The target is an acyl carrier protein from Fusobacterium, a member of a family that carries acyl intermediates during biosynthesis. The site is a largely helical surface that combines hydrophobic and acidic residues, and the binder is a nanobody.

Target sequence: MTTYEKVLKIIKENELVDSEVEITPEKNLIFDLHFDSVKLMGLLFEIEQEFDISIINDTSNYKFFTVETIPDIVTLIDDLLL

Starting nanobody: EVQLVESGGGLVQAGGSLRLSCAASGFISNYLQMTWYRQAPGKEREWVAAIFPDGGTVYADSVKGRFTISRDNSKNTVYLQMNSLKPEDTAVYYCNVLVDIGPREAEQYWGQGTQVTVSS

In silico complex, binder last:
């Protein structure tokens, strides 16, 4: 599975986006997908477990809090896995 | 430039309470999050709690139910109410603010820390 497909699976399995909303790469996390801060933190915690990376406790990874779309998150994950 | 000053630390007996404050210079309207970290002697720095512009709060499992993060926008101050303190909570507590400076760019600001010592 691609990084994008894994993140999408996390979002769906944790019901972070309303099942009636189509999730596409260009959609904004806050404005189109209706993430609030608690949902974003929940997503980041699940990403840490799926990819075995440190985001929240590692202050060098602050850019995860600047993301606007799912591809923005995917880029940051892939950069850490190199 | 944002300057952060922590206060309210001290020596307290186990089971006691303290309230930490983090005062920011000026008004911070463009922050992405405000966070408390702590570092005990010989250990790595540990995330404790965060508060966001939408009012959301998140806590580390080790402090959940005992600590409460809050904010007073009129004073540019973040608080950490610490109840049921344990010797394991002994650490220097640091305030961190993440500020939005443009598309997918941010700056971090740190205070110098305040010591909390919990005696048994």

Numbering is sequential along each chain rather than by an antibody scheme. All structures and effects described here come from computational prediction, not from measurement.

At the outset, the nanobody's CDR2 and framework W47 cover target S37, M41, F45 and I56. Binder Q33, L98 and A106 meet the aromatic patch of target Y62 and F65, binder Y37, Q108 and W110 surround target T59, and CDR3 reaches target K63 and D72. Substitutions are always in the binder, and each variant is built on the running best, initially this design.

## Variant 1: D54F+R104K

With D54F+R104K, the predicted affinity for the target falls sharply. The variant cannot be placed reliably, so its contacts are unknown. Phenylalanine cannot reproduce the hydrogen bonds from binder D54 to target S37, and lysine may be a poorer partner than arginine for target D72, but the effects cannot be separated.

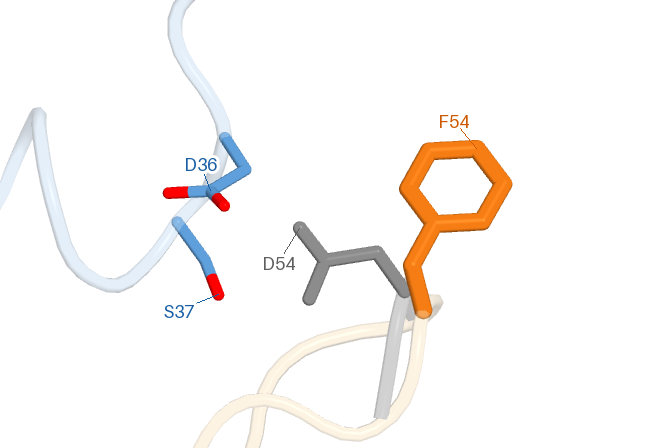
D54F near target D36 and S37, with the variant laid onto the earlier pose; the old side chain is gray, the new one orange and target residues blue. Here and below, any dashes link polar atoms that lie close in one sampled model; only those that persist from model to model count as bonds in the text.

## Variant 2: R104Y

Should R104Y be adopted, the target is predicted to be held more tightly. Arginine forms a salt bridge with target D72, whereas tyrosine hydrogen-bonds to D72 and also lies against target V67 and E68. The broader contact plausibly outweighs the lost charge pair. R104Y is carried forward.

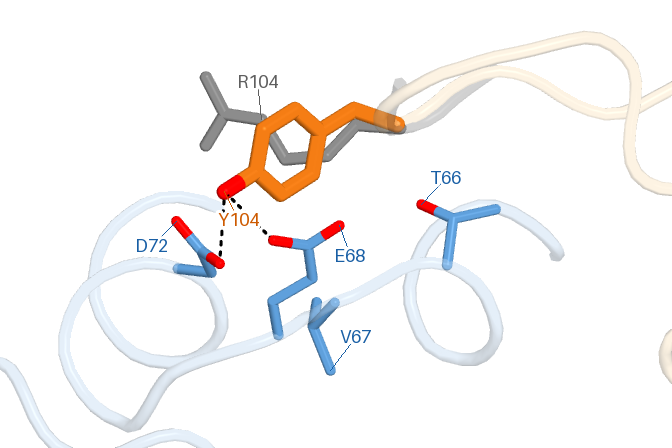
R104Y with target T66, V67, E68 and D72.

## Variant 3: F52L+T57I+V58I+L98Y

If F52L+T57I+V58I+L98Y is tested, it is expected to come out far behind the running best. No dependable pose emerges. The substitutions alter binder F52 and V58, which cover target M41, the peripheral binder T57, and binder L98 on the aromatic patch. Any of them could disturb the fit.

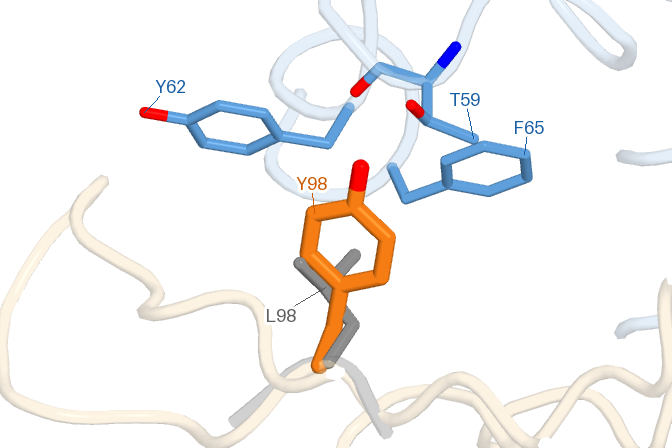
L98Y near target T59, Y62 and F65, with the variant laid onto the earlier pose.

## Variant 4: D54S+G56F+T57L+A106G

When D54S+G56F+T57L+A106G is modeled, the complex is strongly destabilized, and its geometry is uncertain. Binder G56 and T57 only graze target V38, and larger groups may not fit there. Serine could also weaken the hydrogen bonding to target S37, while glycine removes the methyl group resting on target Y62.

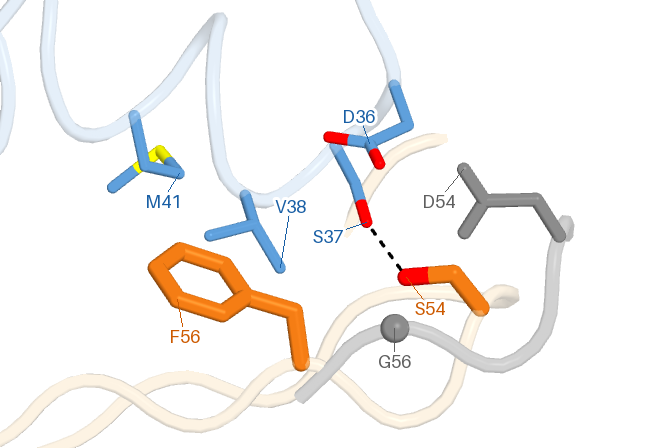
G56F and D54S with target D36, S37, V38 and M41.

## Variant 5: Y31I+Y104R

Given Y31I+Y104R, the variant is expected to fall far short of the running best. Arginine recovers its salt bridge with target D72 but gives up target V67 and E68. Hydrogen bonds from binder Y37 to the target I56 backbone and from binder R45 to target T59 also disappear. Binder position 31 makes no lasting contact in either form, so any effect of Y31I is probably indirect.

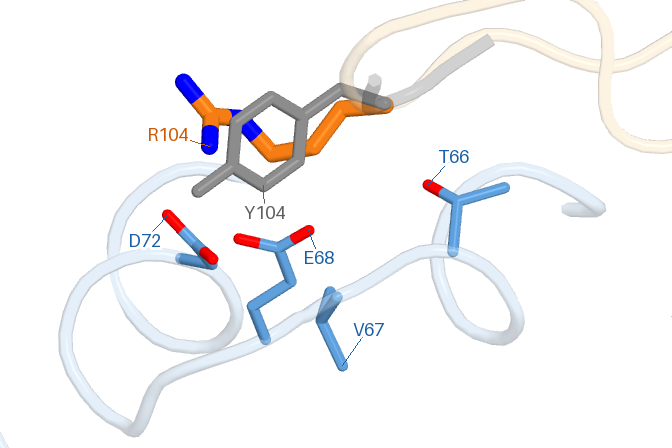
Y104R with target T66, V67, E68 and D72.

## Variant 6: L98Y

With L98Y, the computed affinity drops steeply. Tyrosine touches target Y62 and F65 just as leucine does, so the contacts do not explain the loss. The larger, more polar ring may fit this hydrophobic space poorly, which could also contribute to variant 3.

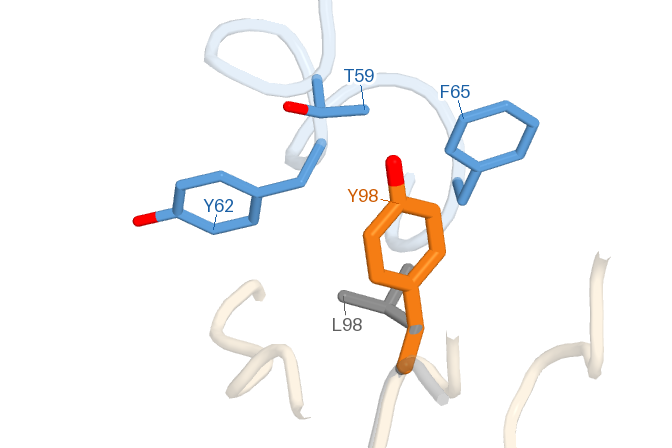
L98Y with target T59, Y62 and F65.

## Variant 7: L32F+Y104A

Should L32F+Y104A be adopted, the target is predicted to be held much more weakly. Binder F32 makes fuller contact with target T66 than leucine does. Alanine at 104, however, only brushes target T66 and E68 and loses V67 and D72. That truncation is a plausible cause, although it is not isolated.

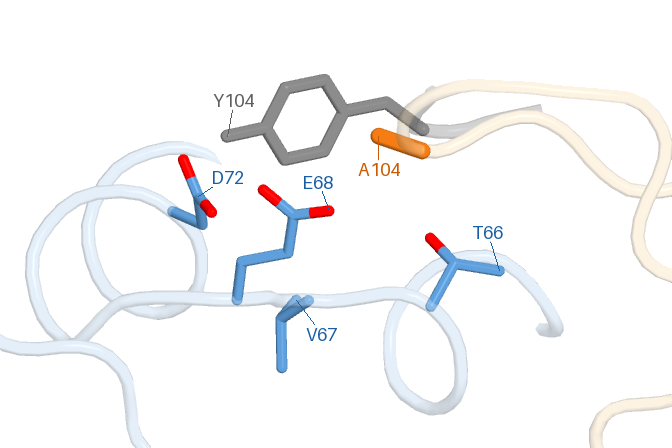
Y104A with target T66, V67, E68 and D72.

## Variant 8: Y31I+Q33R+P53S+Y104R

If Y31I+Q33R+P53S+Y104R is tested, it is predicted to trail the running best by a wide margin. The nanobody adopts a different pose, in which its R104 pairs with target D32, away from D72. Binder R33 keeps contact with target F65 and adds a hydrogen bond to its backbone, while binder positions 31 and 53 remain unengaged. The new polar contacts evidently do not compensate for the other changes.

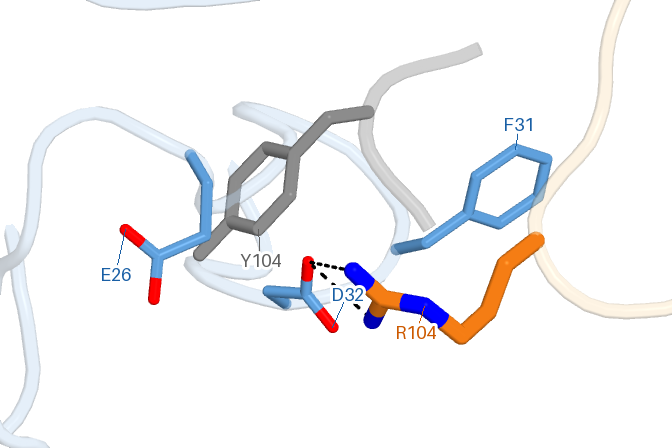
Y104R near target E26, F31 and D32, with the old binder laid onto the new pose.

## Variant 9: V58F+Y104M

When V58F+Y104M is modeled, the complex is stabilized. Binder F58 retains valine's contacts with target V38 and M41 and extends to S37. Nearby, binder F52 gains target F65, and binder D54 settles against target S37. Methionine at 104 keeps target E68 and D72 but loses V67 and the hydrogen bond. Fuller packing around CDR2 is the likelier benefit, though neither substitution is tried alone. Both are carried forward.

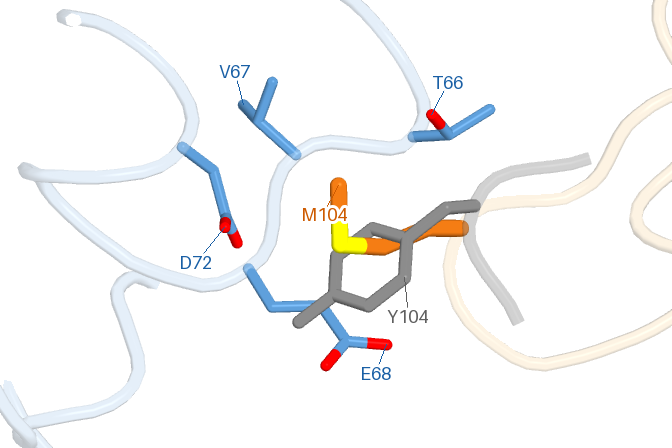
Y104M with target T66, V67, E68 and D72.

## Variant 10: A106T

Given A106T, the variant is expected to bind far less well than the running best. It has no well-defined pose. Binder A106 rests against target Y62, and the result suggests that there is little room for a branched, polar side chain.

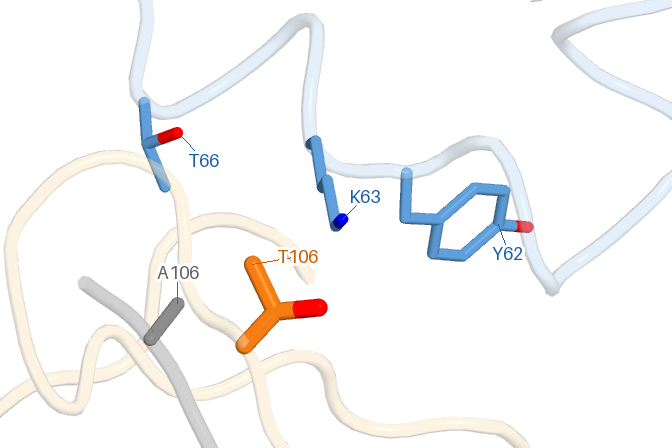
A106T with target Y62, K63 and T66.

## Variant 11: L32I+L98M+A106I+Q108F

With L32I+L98M+A106I+Q108F, the predicted affinity falls greatly, and the binding mode is unresolved. Binder L98, A106 and Q108 all adjoin target Y62, while binder L32 skims target F65 and T66. Isoleucine at 106 is branched like threonine and may crowd the same space. Phenylalanine also lacks the amide with which binder Q108 can hydrogen-bond to the target T59 backbone.

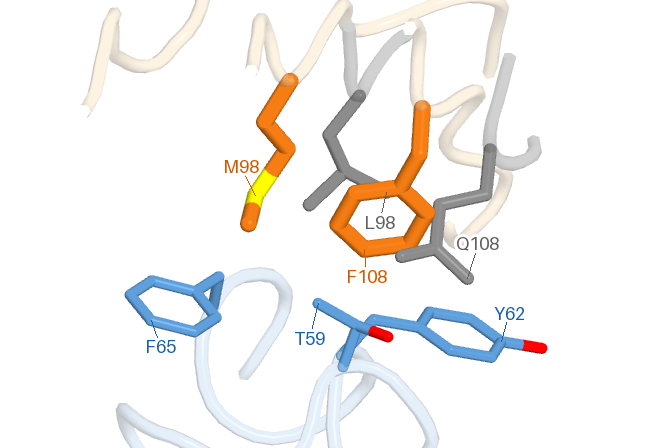
Q108F and L98M with target T59, Y62 and F65.

## Variant 12: Q33M+F58V+M104R+Q108E

Should Q33M+F58V+M104R+Q108E be adopted, the target is expected to be held far more weakly. No trustworthy complex is obtained. F58V removes the ring covering target S37, V38 and M41, and glutamate at 108 is a poor hydrogen-bond donor for the target T59 backbone. The effects of Q33M, beside target F65, and M104R, beside target E68 and D72, cannot be distinguished from these.

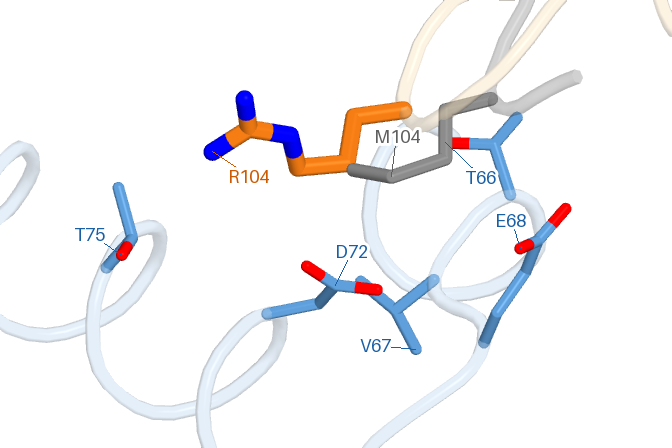
M104R with target T66, V67, E68, D72 and T75.

## Variant 13: L98V

If L98V is tested, it is expected to come out behind the running best. Valine still touches target Y62 but no longer reaches F65. Binder L32 gains contact with target F65 and T66, while binder R45 loses its hydrogen bond to target T59. Taken with L98Y, this suggests that leucine has the size and shape to span both target rings.

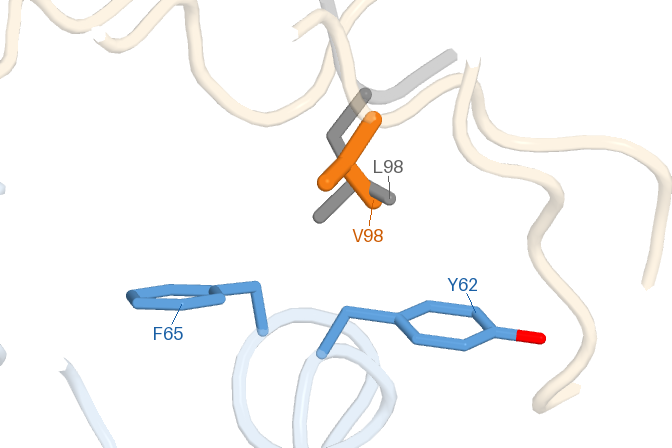
L98V with target Y62 and F65.

## Variant 14: F52I+P103H

When F52I+P103H is modeled, the complex is severely destabilized, with no settled pose. Binder F52 links target S37, M41 and F65, a span that isoleucine may be unable to cover. Binder P103 only grazes target E68, but replacing it could alter the CDR3 conformation.

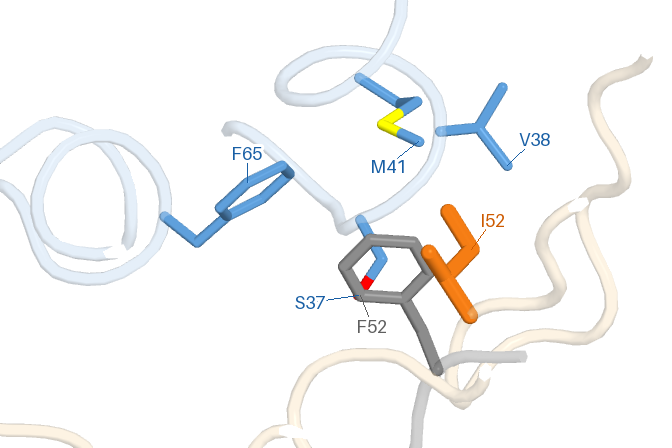
F52I with target S37, V38, M41 and F65.

## Variant 15: P103R

Given P103R, the variant is expected to roughly equal the running best. Proline's slight contact with target E68 is lost, and arginine finds no stable partner, although binder M104 gains packing and a backbone hydrogen bond with target T66. Proline therefore seems dispensable, which points toward F52I in the previous variant without proving it responsible. The running best is unchanged.

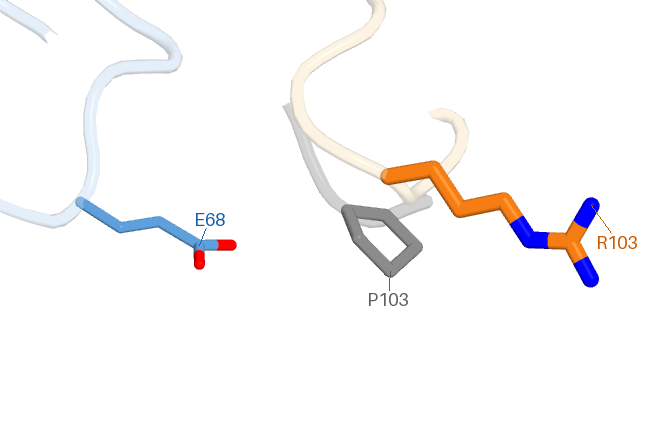
P103R with target E68.

## Variant 16: D100L+M104R

With D100L+M104R, the computed affinity declines sharply, and the nanobody's position is uncertain. Binder D100 has no persistent target contact, and arginine at 104 would seem well suited to target E68 and D72. The earlier contacts therefore offer no clear explanation.

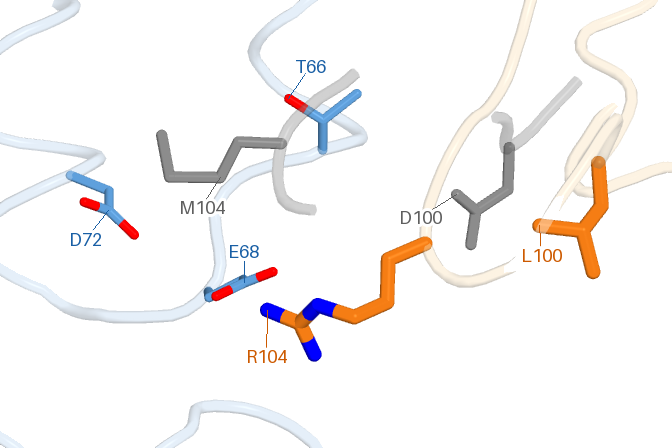
M104R and D100L near target T66, E68 and D72, with the variant laid onto the earlier pose.

## Variant 17: Q33M+D100L+P103R+M104R

Should Q33M+D100L+P103R+M104R be adopted, the target is predicted to be held more tightly. Binder R103 now forms a salt bridge with target E68. Binder R104 keeps methionine's packing, adds salt bridges with target E68 and D72, and hydrogen-bonds through its backbone to target T66. Binder M33 retains glutamine's contact with target F65, now joined by binder L32. Binder L100 makes no lasting contact, and binder D54 loses its packing against target S37.

The only differences from variant 16 are Q33M and P103R, so one or both account for the reversal. Since P103R alone has little effect, the benefit appears to depend on the combination, perhaps through a loop shape that presents both arginines to the acidic patch. All four substitutions are carried forward.

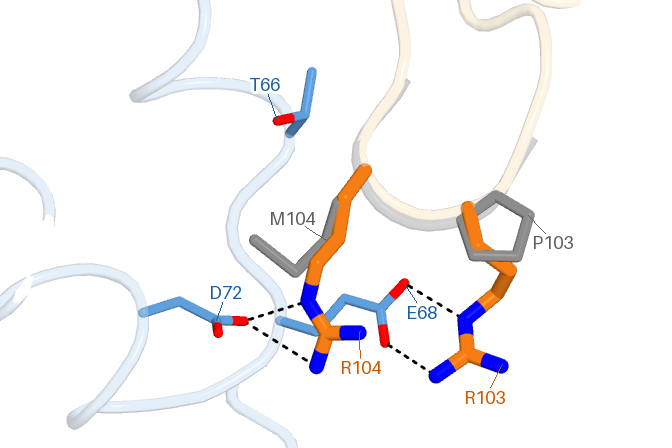
M104R and P103R with target T66, E68 and D72.

## Variant 18: F52L+F58Y+L98G+A106K

If F52L+F58Y+L98G+A106K is tested, it is predicted to finish far behind the running best. No credible pose is found. Around target M41, leucine removes an aromatic ring and tyrosine adds a hydroxyl. Beside target Y62, glycine deletes the side chain that also reaches F65, and lysine puts a long, charged group in alanine's place. Each could plausibly contribute.

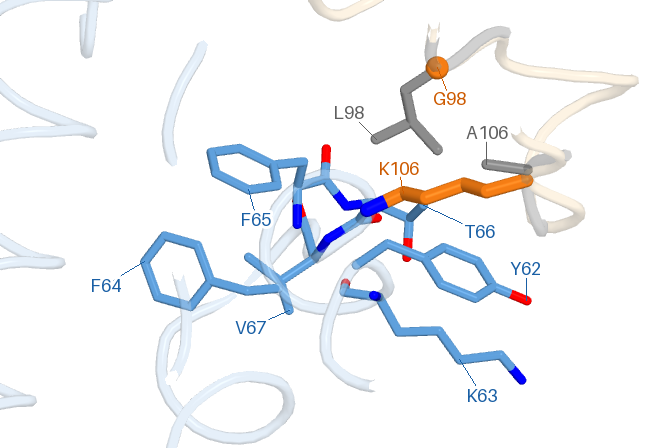
A106K and L98G near target Y62, K63, F64, F65, T66 and V67, with the variant laid onto the earlier pose.

## The resulting design and the target's preferences

The overall best is variant 17, which has a confidently modeled interface and is predicted to bind far better than the starting nanobody. Its net substitutions are Q33M+V58F+D100L+P103R, position 104 having returned to arginine.

Final sequence: EVQLVESGGGLVQAGGSLRLSCAASGFISNYLMMTWYRQAPGKEREWVAAIFPDGGTFYADSVKGRFTISRDNSKNTVYLQMNSLKPEDTAVYYCNVLVLIGRREAEQYWGQGTQVTVSS

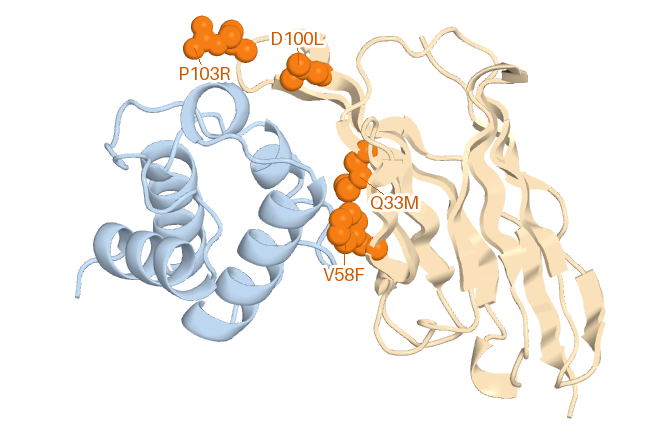
The whole final complex, with the target pale blue, the binder pale orange and side chains that differ from the start as orange spheres.

The predictions favor aromatic cover for the surface around target M41, supplied by binder W47, F52 and F58. At target Y62 and F65 they favor closely fitted nonpolar groups: leucine at binder 98 and alanine at 106, accompanied in the best design by L32 and M33. That design also retains hydrogen bonds from binder D54 to target S37, from binder Y37 and W47 to target I56 and N57, and from binder R45 and Q108 to target T59, though none is tested in isolation.

At target E68 and D72, the predictions favor a large side chain at binder 104. Tyrosine, methionine and arginine each appear in an improved design, but arginine does so only alongside R103, M33 and L100, so positive charge alone seems insufficient. The clearest changes to avoid are tyrosine or valine at binder 98 and threonine at 106. On evidence from combined substitutions, the predictions also disfavor shrinking binder 104 to alanine, removing the ring at 52, and replacing D54 or Q108.